# Designing a minibinder for S-adenosylmethionine decarboxylase

The target is S-adenosylmethionine decarboxylase from a viral metagenome.

Target sequence: MNSSHPIITKGTHIILDLKEIENNEILKYEKDIREILDIISIEFKLNVVGRIIHQFEPFGVTGVYVLSESHLSIHTFVEEKKIAMDLYTCKDFDENERLITFIKNIFNPCVCDYKIIDR

Starting binder sequence: MSEEEEYARRKLALILRVALNEAKNAANAAERRRAVEHMVKLYLRLEKSDPYVTDEELEEVMDEAIRVLARSEEERREFAEVVRRLRREAQ

Predicted structure:
């Protein structure tokens, strides 16, 4: 018997800009960003199926985690003391505000600009 | 120490830093206790997902976290009880 369930294609896209991050050492190197993304994934039970993390010279990181339900990405701008993140989540992920707060507690920015876009 | 053990320790330290920032932003004692609860639950999840986190290491890190987060002897006792309770519930 062939059984198929509808694939849920609606989701929420969080676009996050954190600025004035006083401790910019955590923005410099791949190993710091990798553990941050892994801890986010553990806290919110995100199923990571692939990871690409690239170290720029002399500093700066771009990371993309492919999730079974979406993706999570980050770009660090070390001298500007800021990051850009985005997370695309399926509709049954109802923790968007808690996720944003958790990320703010990781980076402790003075400014957090975000948008939540229905897709 | 192996790369895997070092990575586990870095994640333990990161969890404490998150809890410190949450507690710093807390408006009252109840919110500070909630920060401790969030921290303990995340440590327990990490232990289940990372074989390089040992019971002994986790106990040491939680003891350190209580020392850093508690602002009074009363809070220290309260946070220690939260840790004991949540660890029992996780078993």

Nothing here is measured in a lab: the structures and the effects on binding are all computed predictions.

1. The first design makes the mutations E22D and L46S in the starting binder, our initial working design. E22, on helix 1, only grazes the target's N105, and L46, on helix 2, is just within reach of the target's I42. Of the two designs, the working design is predicted to be the better binder by far. The variant cannot be placed reliably on the target. Such faint contacts hardly explain the loss, though trading leucine for a small, polar serine may loosen the binder's own fold.

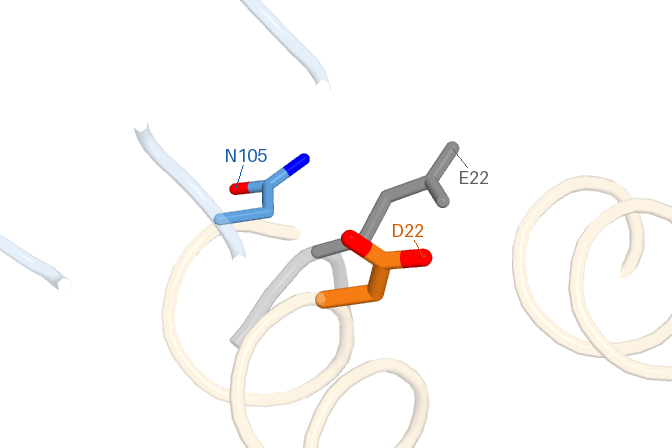
E22D near the target's N105, with the variant overlaid on the earlier pose, the old side chain in gray, the new one in orange and the target in blue. These views use one predicted model apiece and draw its polar contacts as dashes; only those that persist from model to model count as bonds in the text.

2. R45N and L46Y change neighbors on helix 2. R45 forms a salt bridge with the target's E43, while L46 brushes the target's I42. The pair is computed to bind much more weakly and is dropped. No dependable pose emerges. Asparagine is short and neutral, so it cannot replace the salt bridge, and tyrosine may be too bulky for its site. Either mutation could be responsible.

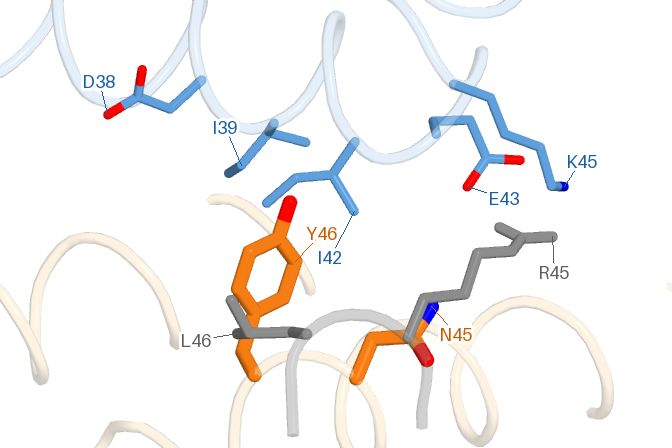
L46Y and R45N, with the target's D38, I39, I42, E43 and K45.

3. R10P replaces a helix 1 arginine that makes salt bridges with the target's D32 and E35 and lies against its like-charged K31. The variant is expected to lose much of its affinity, so R10 stays. P10 touches only the target's E35. The binder's K11 now pairs with the target's E35 and D38, but the binder's Y7 loses its hold on that same helix. Proline has neither a charge nor a backbone NH, so it probably distorts helix 1 as well as removing the attraction.

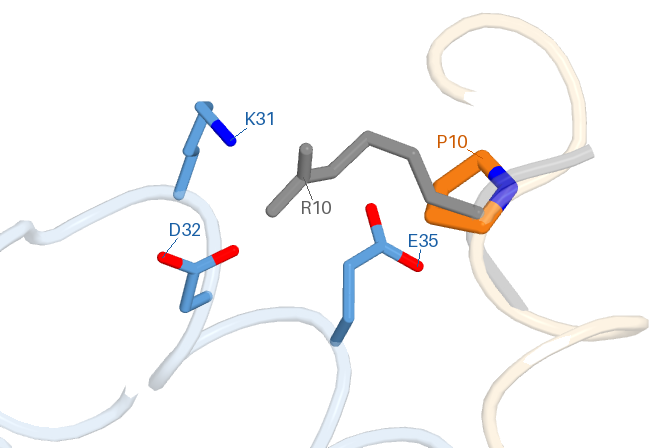
R10P beside the target's K31, D32 and E35.

4. Y7R and V18Q both fall on helix 1. Y7 rests on the target's R34 and E35 and hydrogen-bonds to its D38, while V18 meets the target's F102 and I106. Between this variant and the working design, the prediction favors the working design. R7 gains a salt bridge to the target's E35 but sits near its positive R34. Q18 touches the target's F102, N105 and I106. Elsewhere on the binder, K11 gains salt bridges while R10, R17 and N21 lose some packing. Charge repulsion, the missing ring or a polar amide on a greasy patch could each outweigh the new ion pairs.

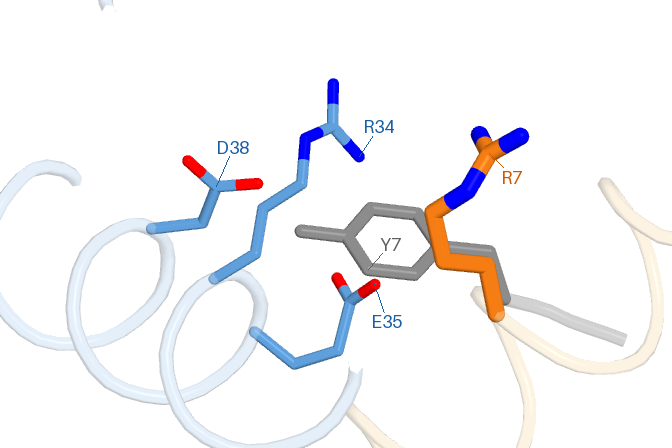
Y7R with the target's R34, E35 and D38.

5. V18I adds one carbon to the helix 1 side chain facing the target's F102 and I106. The computed result is tighter binding, and this becomes the working design. I18 has the same partners as the valine. The likely gain is in fit: isoleucine is still branched and hydrophobic, but it reaches a little farther and may bury more of this nonpolar patch.

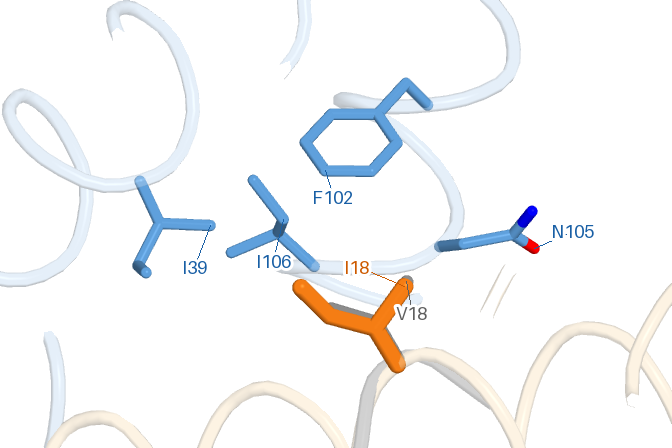
V18I among the target's I39, F102, N105 and I106.

6. S49V and D55P come next. S49, on helix 2, skims the target's I42, and D55, on helix 3, has no lasting contact with the target. The variant is predicted to gain affinity, so both mutations join V18I in the working design. V49 now sits against the target's I42, while P55 stays out of the interface. Valine is a natural partner for isoleucine, which makes that contact a plausible cause, but the proline could also matter through the binder's shape. Neither is tested alone.

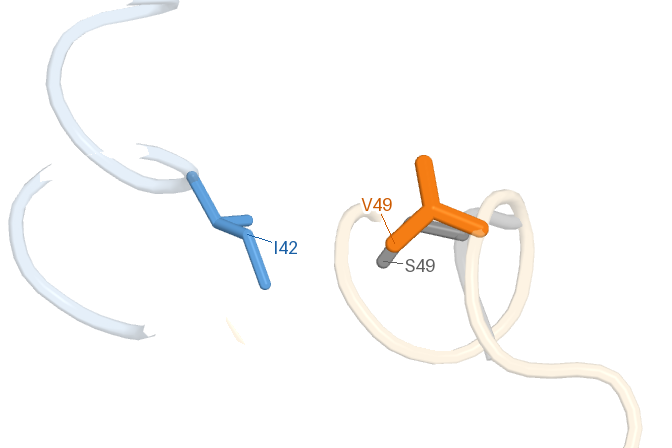
S49V next to the target's I42.

7. R17M and I18W alter adjacent residues of helix 1. R17 lies along the target's I26 and hydrogen-bonds to the backbone of its I106, and I18 covers the target's F102 and I106. Of the two designs, the working design is modelled as much the stronger binder. The variant's position on the target is too uncertain to read contacts from. Methionine cannot donate arginine's hydrogen bond, and tryptophan may overfill a site that suits isoleucine, but the two effects cannot be separated.

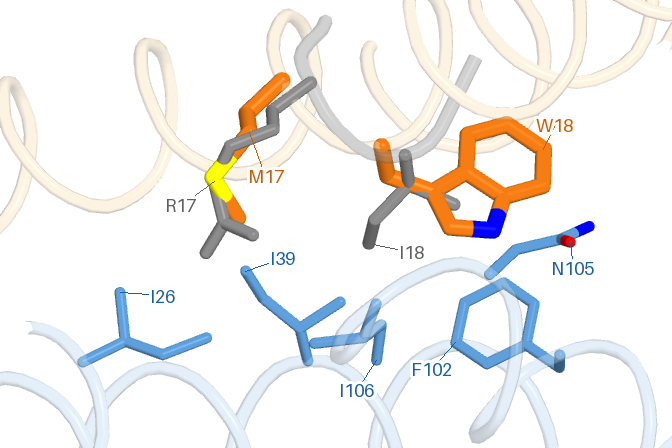
I18W and R17M, with the target's I26, I39, F102, N105 and I106.

8. L14N and R45A involve both contacting helices. L14, on helix 1, nestles among the target's E35, I36 and I39. R45, on helix 2, pairs with the target's E43, close to its like-charged K45. Computed binding is far weaker, and neither mutation is kept. There is no trustworthy pose to inspect. The design puts a polar group where leucine met isoleucines and also removes a salt bridge, and either could be costly.

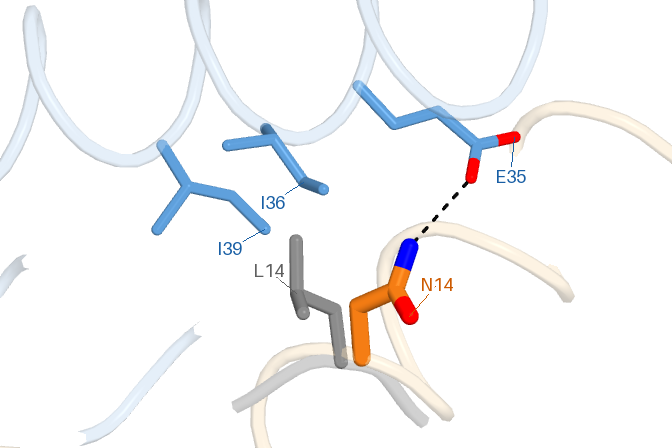
L14N with the target's E35, I36 and I39.

9. L14A changes the same leucine, which faces the target's E35, I36 and I39, and V49E changes the valine on the target's I42. A large loss of affinity is predicted, so the working design stands. A14 retains only a glancing contact with the target's I39. E49 still lies on the target's I42, but brings a charge to a nonpolar neighbor. A gap left by alanine and the cost of stripping water from glutamate are both reasonable explanations.

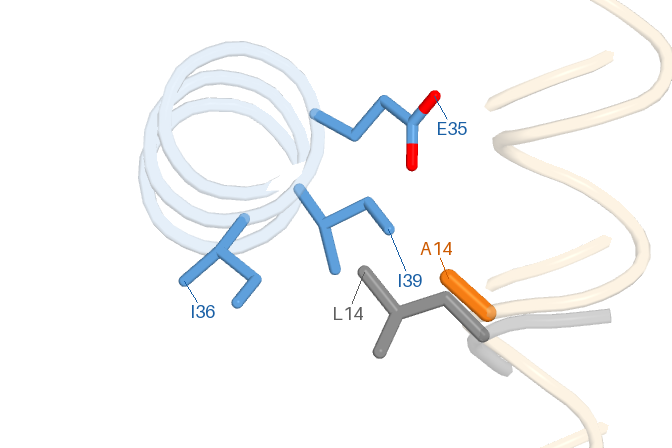
L14A facing the target's E35, I36 and I39.

10. I15L swaps a helix 1 isoleucine, which leans on the target's I39, for its isomer. The better predicted binder of the two is the working design, by a wide margin. L15 still touches the target's I39, so the contacts do not explain the result. Leucine branches one carbon farther from the backbone, and that difference in shape may matter in a snug site.

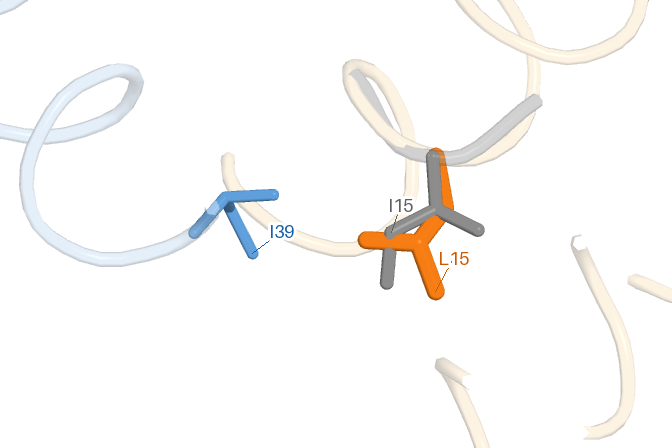
I15L beside the target's I39.

11. This design combines N21L with L46S. N21, on helix 1, hydrogen-bonds to the backbone of the target's N105 and also touches its N108. L46, on helix 2, lightly meets the target's I42. The calculation gives much weaker binding, and the pair is set aside. The binder adopts a different pose, with L21 against the target's E25 and I26 and S46 making no steady contact. Losing the hydrogen bond may let helix 1 slip, but L46S is also present in design 1 and could contribute to both losses.

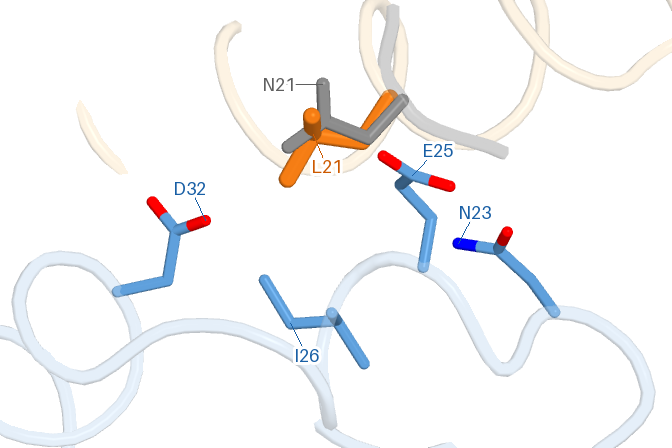
N21L, with the old binder overlaid on the new pose, near the target's N23, E25, I26 and D32.

12. R45Y changes only the helix 2 arginine that pairs with the target's E43 near its K45. The variant is expected to lose a great deal of affinity, so R45 remains. Y45 lies on the target's I42, the salt bridge is gone, and the binder's V49 loses its own contact with that isoleucine. The ion pair seems worth having despite the positive charge nearby, although the ring may also do harm by displacing the valine.

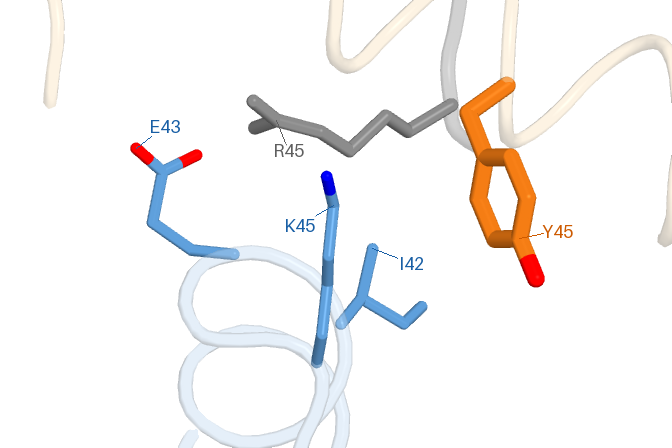
R45Y with the target's I42, E43 and K45.

13. L42V shortens a helix 2 leucine that spans the target's E43 and F102. Of the two designs, the working design again has far stronger predicted binding. V42 keeps the contact with the target's F102 but no longer reaches its E43. Leucine's length probably helps fill the space between the proteins, and valine is also less comfortable in a helix.

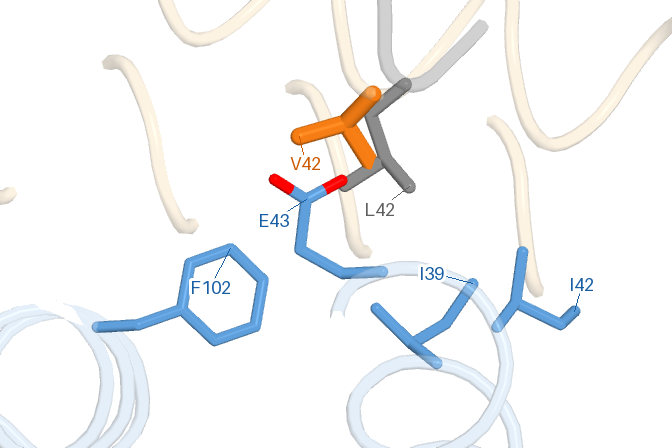
L42V among the target's I39, I42, E43 and F102.

14. A30E, on helix 2, and E78A, on helix 4, change residues with no persistent target contact. Computed binding is essentially unaltered, and the working design is kept without them. Neither new side chain engages the target, which is the likely reason that moving a negative charge between these sites matters so little.

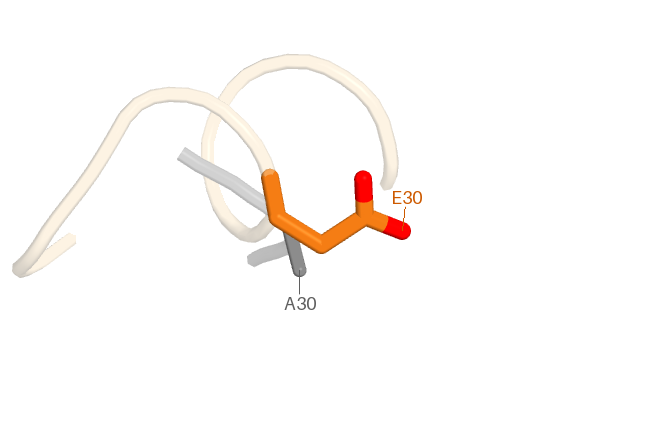
A30E, with no target residue near enough to be drawn.

15. I15R puts a long, charged side chain in place of the helix 1 isoleucine on the target's I39. Affinity is predicted to fall steeply, and I15 stays. The variant has no convincing placement on the target. Burying a charge against isoleucine is probably unfavorable, and since leucine also fares poorly here, the site seems to depend on shape as well as hydrophobicity.

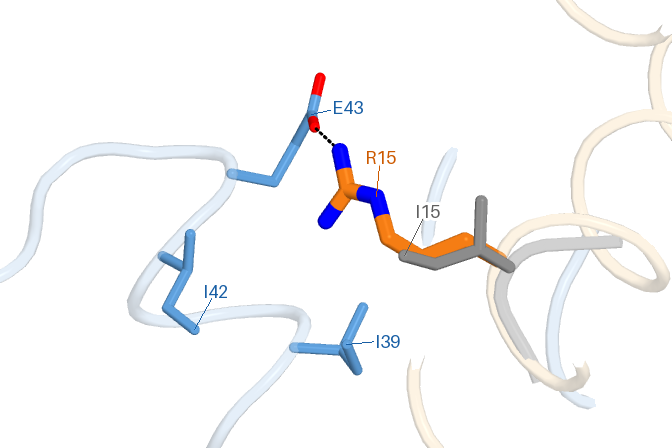
I15R with the target's I39, I42 and E43.

16. L14Y places an aromatic ring on helix 1, where leucine meets the target's E35, I36 and I39. Between the two, the working design is predicted to bind far better. Y14 keeps those partners and adds a hydrogen bond to the target's D32, while the binder's K11 and R45 gain packing against the target's E35 and E43, respectively. The contacts alone do not account for the loss. Tyrosine may be a strained fit, and the designs carrying alanine or asparagine here are also consistent with a leucine-sized site.

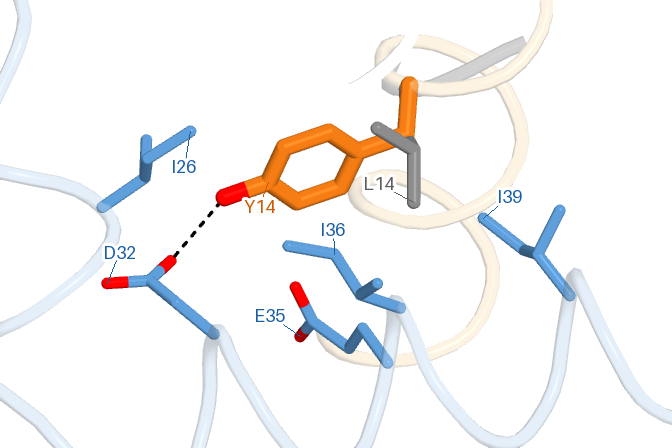
L14Y among the target's I26, D32, E35, I36 and I39.

The best predicted binder overall is design 6, which differs from the start by V18I, S49V and D55P and has a confidently modelled interface.

Final binder sequence: MSEEEEYARRKLALILRIALNEAKNAANAAERRRAVEHMVKLYLRLEKVDPYVTPEELEEVMDEAIRVLARSEEERREFAEVVRRLRREAQ

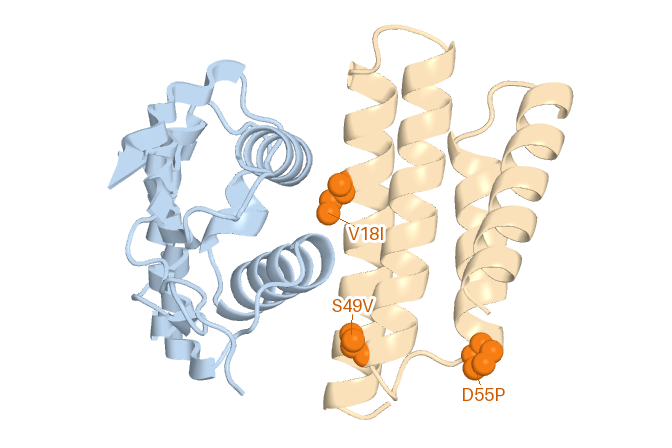
The whole final complex, with the target in pale blue, the binder in pale orange and the side chains changed by V18I, S49V and D55P as orange spheres.

For this target, the predictions favor a closely fitted hydrophobic center built from aliphatic side chains. On helix 1, that means L14 against the target's I36 and I39, I15 against its I39, and I18 against its F102 and I106. Isoleucine over valine at binder position 18 is the only gain traced to a single mutation. On helix 2, it means L42 reaching the target's E43 and F102, and probably V49 on its I42, though that valine arrives together with P55.

Around this center, the predictions favor keeping the polar partners. The binder's R10 pairs with the target's D32 and E35, and the binder's R45 with the target's E43. The binder's Y7 hydrogen-bonds to the target's D38 and R34 backbone, while the binder's R17 and N21 reach the target's backbone at I106 and N105. The case for these last three is softer, since each is changed only alongside another mutation.

The predictions argue against proline at binder position 10, giving up the arginine salt bridges, and putting polar, charged, undersized or bulky aromatic side chains into the hydrophobic center. Even swaps as mild as I15L and L42V carry a large predicted cost, and extra contacts do not necessarily make a better design.